The target is acylphosphatase from Methanolacinia: MAMAQDTDASGITEEQTPRLKTIEAYVTGKVQGVGFRACVRRIASQLSITGEVMNLEDGRVCIRASGDDIIIDKFLSSLQECPRAHIRDIDIYEKEPMDYEDFEIVRVY

The starting binder is a nanobody, numbered sequentially along its chain: QVQLVESGGGLVQVGGSLRLSCVVSGSLFFIMTAGWYRQAPGKRREMVADIDKYGTTNYAGSVKGRFTISRDNAKKTSYLQMNNVKPEDTGVYYCRLYLLGSYWGQGTQVTVSS

All structures and binding effects here are computed predictions, not experimental findings.

## Candidate 1: L28H+K53R

The binder's L28, in CDR1, rests against target helix residues L76 and S77. Its K53, in CDR2, forms salt bridges with target strand residues D89 and D91 and hydrogen-bonds to the I90 backbone. Does L28H+K53R reduce affinity?

Yes, predicted affinity falls sharply, and no reliable pose emerges. Histidine is more polar than leucine, and arginine keeps lysine's charge in a bulkier group, so either could be responsible.

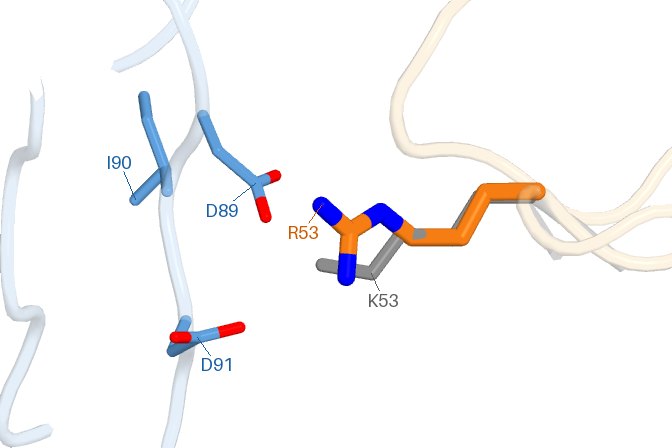
K53R overlaid on the earlier pose near D89, I90 and D91, with the old side chain gray, the new one orange and target residues blue. The close-ups each come from a single predicted structure, whose polar contacts are dashed; the discussion ignores those that don't recur across predictions.

## Candidate 2: F30D+L100H

Binder F30 grazes target R88 and D89. L100, in CDR3, nestles among target I23, D69, I72 and D73, its backbone hydrogen-bonded to D73. Does F30D+L100H tend to improve or spoil binding?

It is predicted to spoil it badly, leaving the placement uncertain. Both mutations trade hydrophobic groups for polar ones, which may particularly matter beside the target's isoleucines.

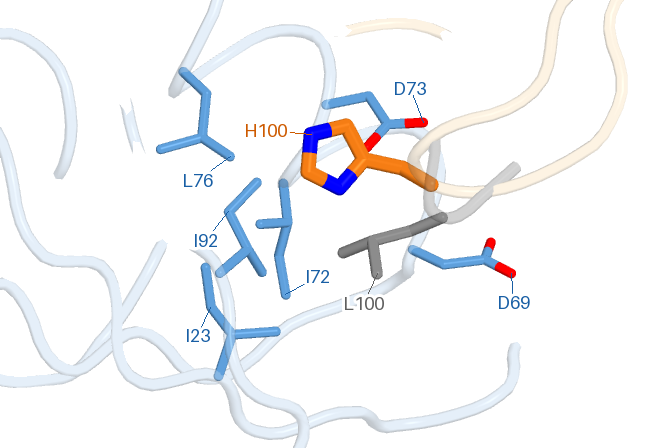
L100H overlaid on the earlier pose near target I23, D69, I72 and D73.

## Candidate 3: Y54D+S102D

Binder Y54 brushes target D91, while S102 has no lasting contact. How would Y54D+S102D change the interaction?

It would greatly weaken it, the model suggests, and no dependable pose remains. Repulsion between D54 and target D91 is plausible, although the mutations are not tested separately.

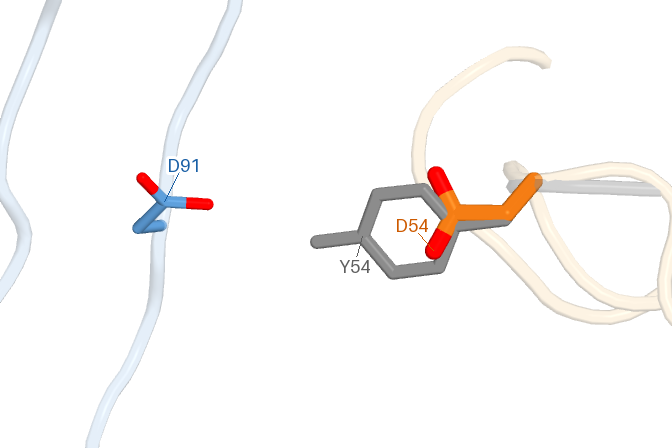
Y54D overlaid on the earlier pose beside target D91.

## Candidate 4: G101A

Binder G101, in CDR3, hydrogen-bonds to target D73 through its backbone. Does G101A reduce affinity?

No, it raises predicted affinity, and this candidate becomes the running best. A101 keeps the backbone bond and gains contact with target I70. Its methyl group probably covers a little hydrophobic surface and may also steady the loop.

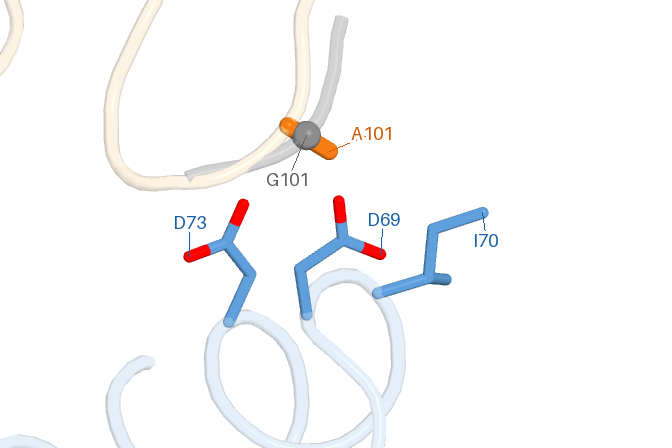
G101A with target D69, I70 and D73.

## Candidate 5: I31L

Binder I31, in CDR1, leans on target I90. Is I31L likely to help or hurt binding?

It hurts predicted binding. L31 still meets I90, but contacts change elsewhere. Binder L28 reaches target D73 and Y54 bonds to target D89, while S27 loses its bond to the target's S77 backbone and L100 its packing against D73. Leucine's different branching may nudge the surrounding loops.

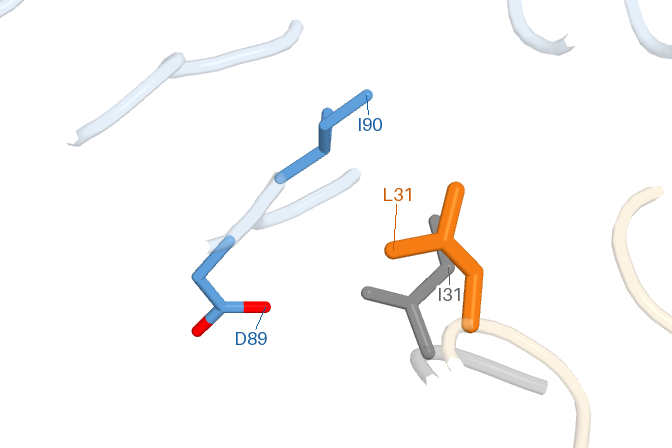
I31L beside target D89 and I90.

## Candidate 6: F30E+K53T

In the running best, F30 lies against target Q80, and K53 engages target D89, D91 and the I90 backbone. What would F30E+K53T do to the interaction?

It would weaken it severely, according to the prediction, with no convincing pose. Threonine cannot form salt bridges, and glutamate replaces a ring with negative charge near an acidic strand. Either could contribute.

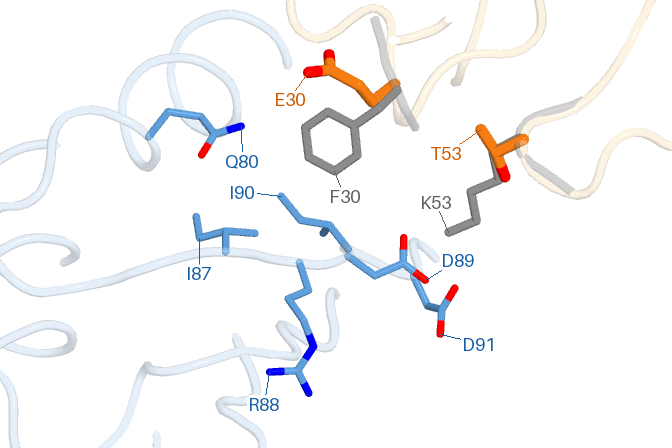
F30E+K53T overlaid on the earlier pose near target Q80, D89 and D91.

## Candidate 7: A101K

Binder A101 touches target I70 and bonds through its backbone to D73. Does A101K lower affinity?

Yes, computed affinity drops steeply, and the binder finds no settled position. Although the nearby target aspartates might seem to invite lysine, the space beside I70 probably suits only a small side chain.

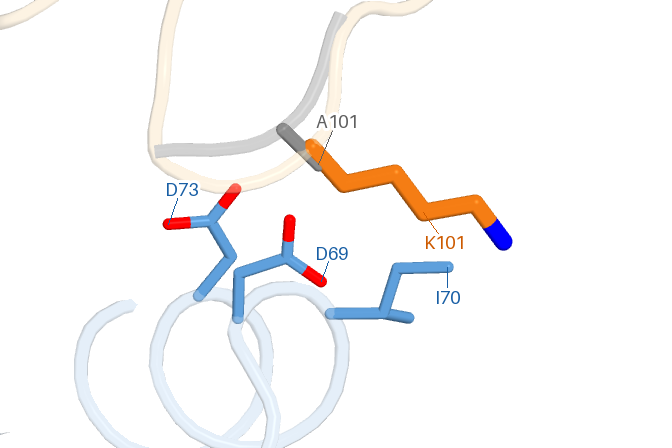
A101K overlaid on the earlier pose near target D69, I70 and D73.

## Candidate 8: S27Q+I31Y

Binder S27, in CDR1, hydrogen-bonds to target S77 and Q80, and I31 sits against target I90. Does S27Q+I31Y improve or spoil binding?

It spoils predicted binding considerably, and the pose shifts. Q27 touches Q80 without serine's hydrogen bonds, while Y31 bonds to Q80 and contacts D89 and I90. Binder L28 gains packing against target D73, but L100 loses it and F30 leaves Q80. The larger side chains may push the binder out of place.

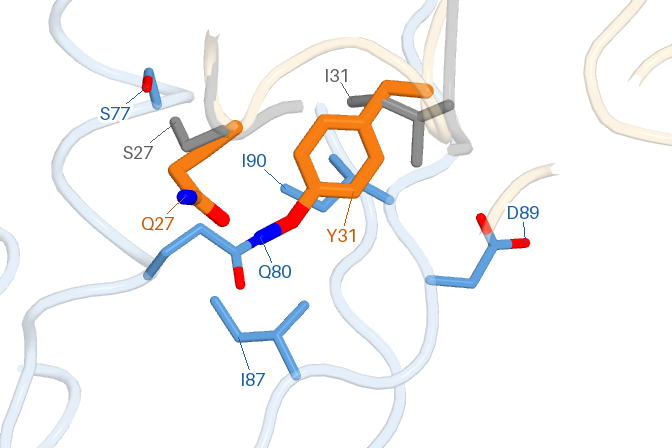
S27Q+I31Y near target S77, Q80 and I90, with the old binder overlaid on the new pose.

## Candidate 9: L28V+Y103T

Binder L28 contacts target L76 and S77, and Y103, in CDR3, hydrogen-bonds to target D73. How would L28V+Y103T affect the interaction?

It is expected to weaken it greatly, and no trustworthy pose appears. Both side chains shrink, so valine may fall short of the helix or threonine short of D73.

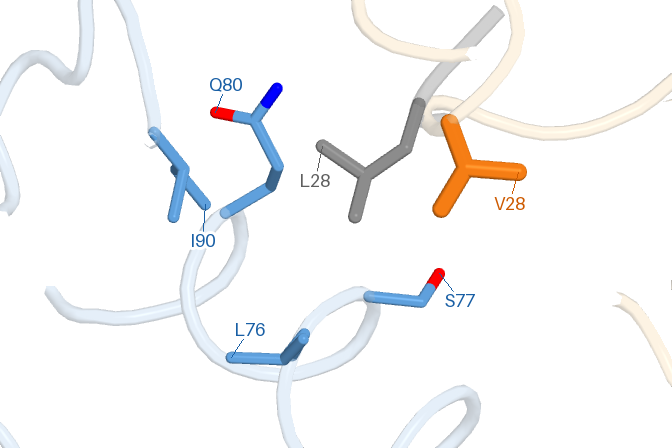
L28V overlaid on the earlier pose near target L76, S77 and Q80.

## Candidate 10: L28Y+K53N

Binder L28 sits against target L76 and S77, and K53 pairs with target D89 and D91. Does L28Y+K53N cost affinity?

Yes, the predicted loss is large, and the pose is unresolved. Tyrosine may crowd the helix, while asparagine lacks lysine's charge and reach. Their effects cannot be separated.

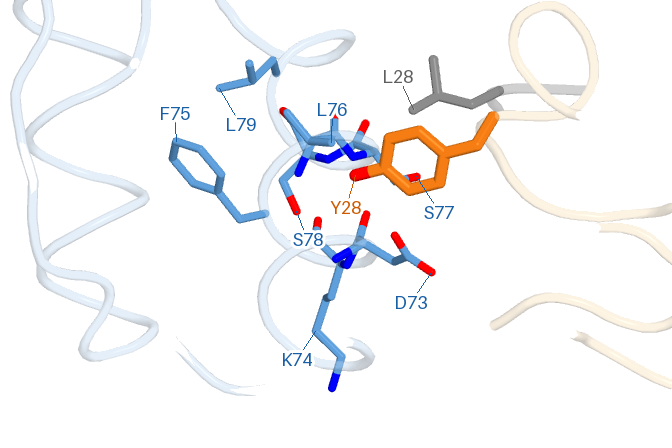
L28Y overlaid on the earlier pose along target residues D73 to L79.

## Candidate 11: L100Y

Binder L100 fills the space by target I23, D69, I72 and D73. Would L100Y tend to improve binding or spoil it?

It spoils modelled binding badly, with no reliable placement. This mutation is made alone, which suggests that the site suits leucine's compact aliphatic shape better than a ring, and that fits the earlier histidine result.

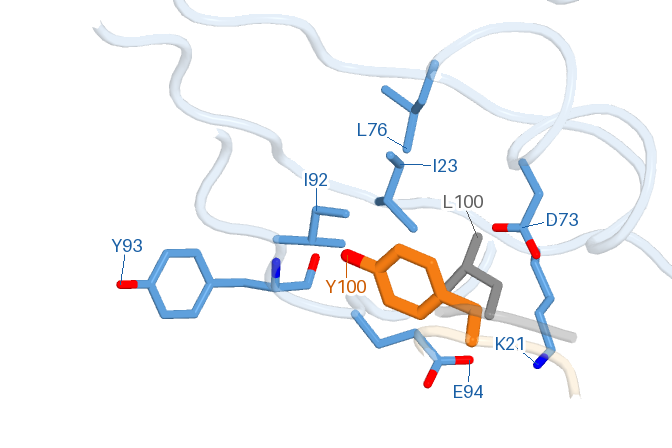
L100Y overlaid on the earlier pose near target I23, D73, L76 and I92.

## Candidate 12: L28K+A101Y

Binder L28 meets target L76 and S77, while A101 meets target I70 and D73. How would L28K+A101Y alter the interaction?

It would weaken it drastically in the model, which offers no credible pose. Lysine brings charge to a partly hydrophobic contact, and tyrosine adds bulk where space already seems limited. Either might be enough.

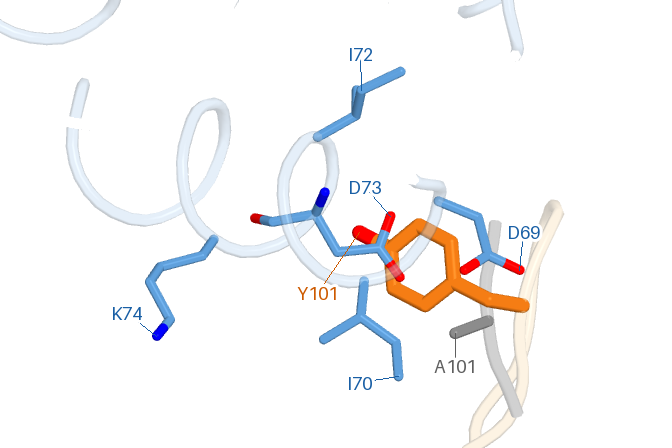
A101Y overlaid on the earlier pose near target D69, I70 and D73.

## Candidate 13: S27L+S102E

Binder S27 hydrogen-bonds to target S77 and Q80, whereas S102 has no steady partner. Does S27L+S102E reduce affinity?

No, predicted affinity rises, and this becomes the running best, with G101A retained. L27 only skims S77, and E102 has no lasting contact. However, binder L28 gains a backbone bond to target S77 while leaving L76, F30 moves from target Q80 to R88, and L100 reaches target E94. The gain may come from this resettling, but neither mutation can be credited alone.

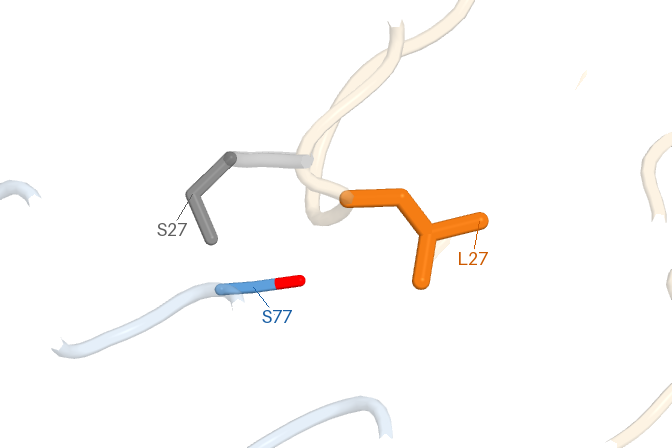
S27L beside target S77, with the old binder overlaid on the new pose.

## Candidate 14: Y54S

Binder Y54 now hydrogen-bonds to target D91. Does Y54S help or harm binding?

It seems to do neither in the prediction, so the running best keeps Y54. S54 makes no steady contact, suggesting that the tyrosine's bond adds little, perhaps because water can replace it.

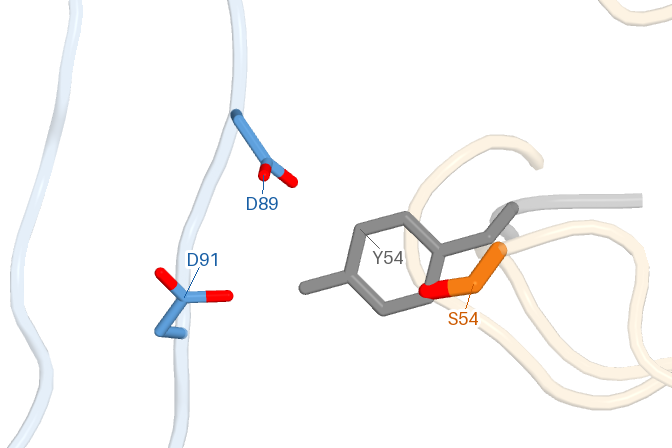
Y54S near target D89 and D91.

## Candidate 15: L28I

Binder L28 now lies against target S77 and Q80, with a backbone bond to S77. How would L28I change the interaction?

It is predicted to strengthen it, so L28I joins the running best. I28 keeps the same contacts, and binder F30 gains one with target I87. Isoleucine preserves leucine's size and hydrophobicity, and its branching may seat CDR1 more favorably.

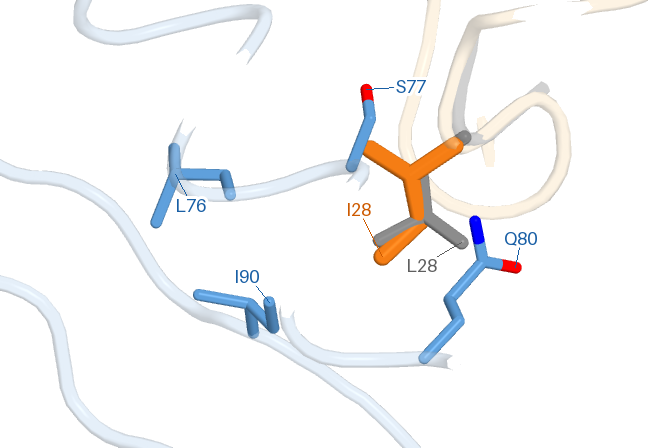
L28I with target L76, S77, Q80 and I90.

## Candidate 16: K53M

Binder K53 still forms salt bridges with target D89 and D91 and bonds to the I90 backbone. Does K53M lower affinity?

Yes, computed affinity falls a long way. M53 merely brushes D89 and I90, and binder F30 loses target I87. Methionine is similar in length but uncharged, so lysine's ammonium group appears to be what matters.

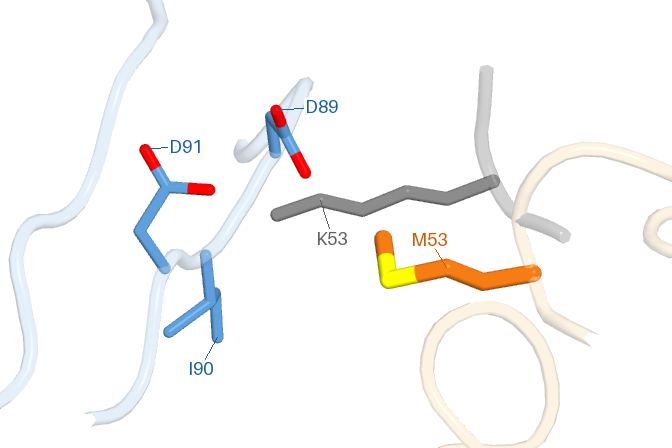
K53M with target D89, I90 and D91.

## Candidate 17: L99Y

Binder L99, in CDR3, is tucked against target D73 and I92. Is L99Y likely to improve or spoil binding?

It is predicted to spoil it severely, leaving no dependable pose. The gap between the target's helix and strand is probably too tight for the ring.

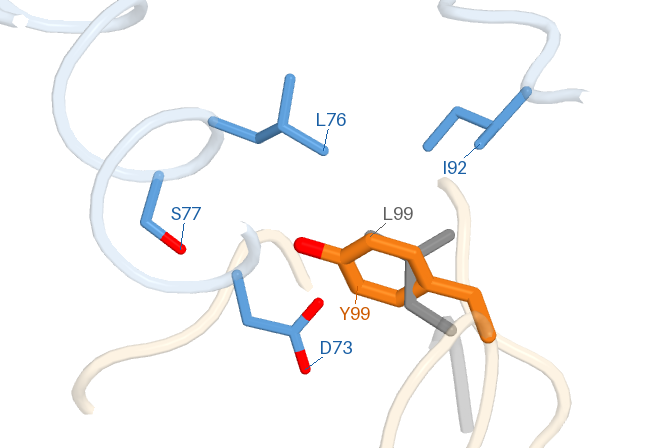
L99Y overlaid on the earlier pose near target D73, L76, S77 and I92.

## Candidate 18: F30N

Binder F30 rests against target I87 and R88. What would F30N do to the interaction?

It would weaken it, by the model's estimate. N30 only grazes Q80 and R88. A small polar amide probably cannot replace the ring's cover of I87 and the hydrocarbon stretch of R88.

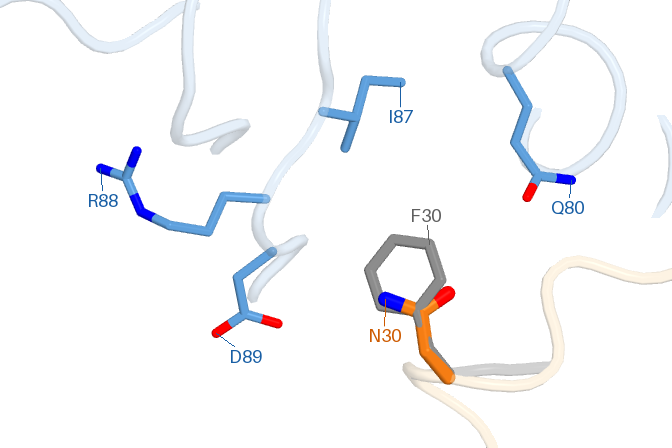
F30N with target Q80, I87, R88 and D89.

## Candidate 19: L27I+Y103F

Binder L27 lightly touches target S77 and Q80, while Y103 lies against target D73 and hydrogen-bonds to it. Does L27I+Y103F reduce affinity?

Yes, predicted affinity drops sharply. I27 skims D73 and S77, and F103 scarcely reaches D73. Losing tyrosine's hydroxyl is a likely cause, although L27I may contribute.

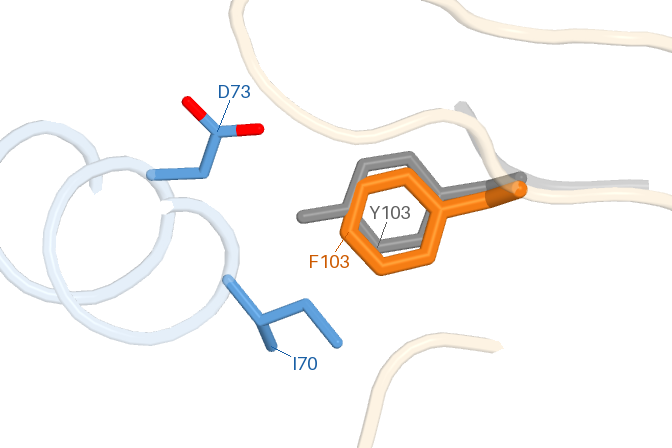
Y103F beside target I70 and D73.

## What the target wants

The best design overall is candidate 15, which carries S27L+L28I+G101A+S102E and is predicted to bind far better than the start, with a confidently modelled interface: QVQLVESGGGLVQVGGSLRLSCVVSGLIFFIMTAGWYRQAPGKRREMVADIDKYGTTNYAGSVKGRFTISRDNAKKTSYLQMNNVKPEDTGVYYCRLYLLAEYWGQGTQVTVSS

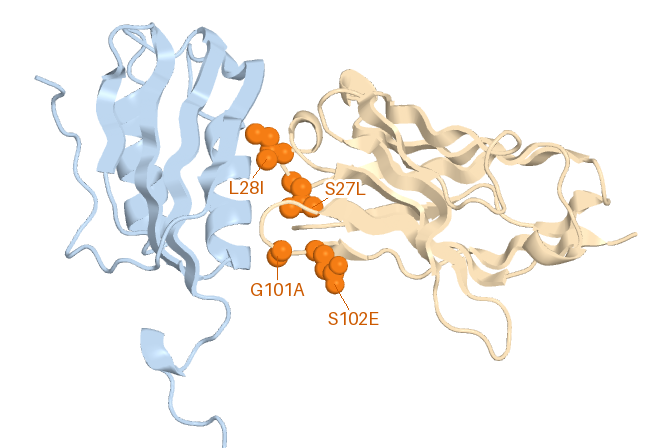
The final complex, with the target pale blue, the binder pale orange and the mutated side chains as orange spheres.

The predictions favor a closely fitted CDR3 around target D73. Binder L99 and L100 supply aliphatic side chains against target I92, I23 and I72, and alanine at 101 reaches target I70. The backbones of 100 and 101 hydrogen-bond to D73, as does Y103, whose hydroxyl seems worth keeping.

On the target's strand, the predictions favor lysine at binder position 53, paired with D89 and D91. In CDR1 they favor isoleucine at 28 against target S77 and Q80, phenylalanine at 30 over I87 and R88, and isoleucine at 31 against I90. Binder L27 and E102 are supported only as a pair, and position 54 tolerates serine.

The predictions argue against tyrosine at 99 or 100, long or bulky side chains at 101, loss of charge at 53 and polar replacements at 30. Added negative charge near the target's aspartates is also suspect, though it is never tested alone. Even swapping leucine and isoleucine helps predicted binding at 28 and hurts it at 31, so shape deserves as much attention as chemistry.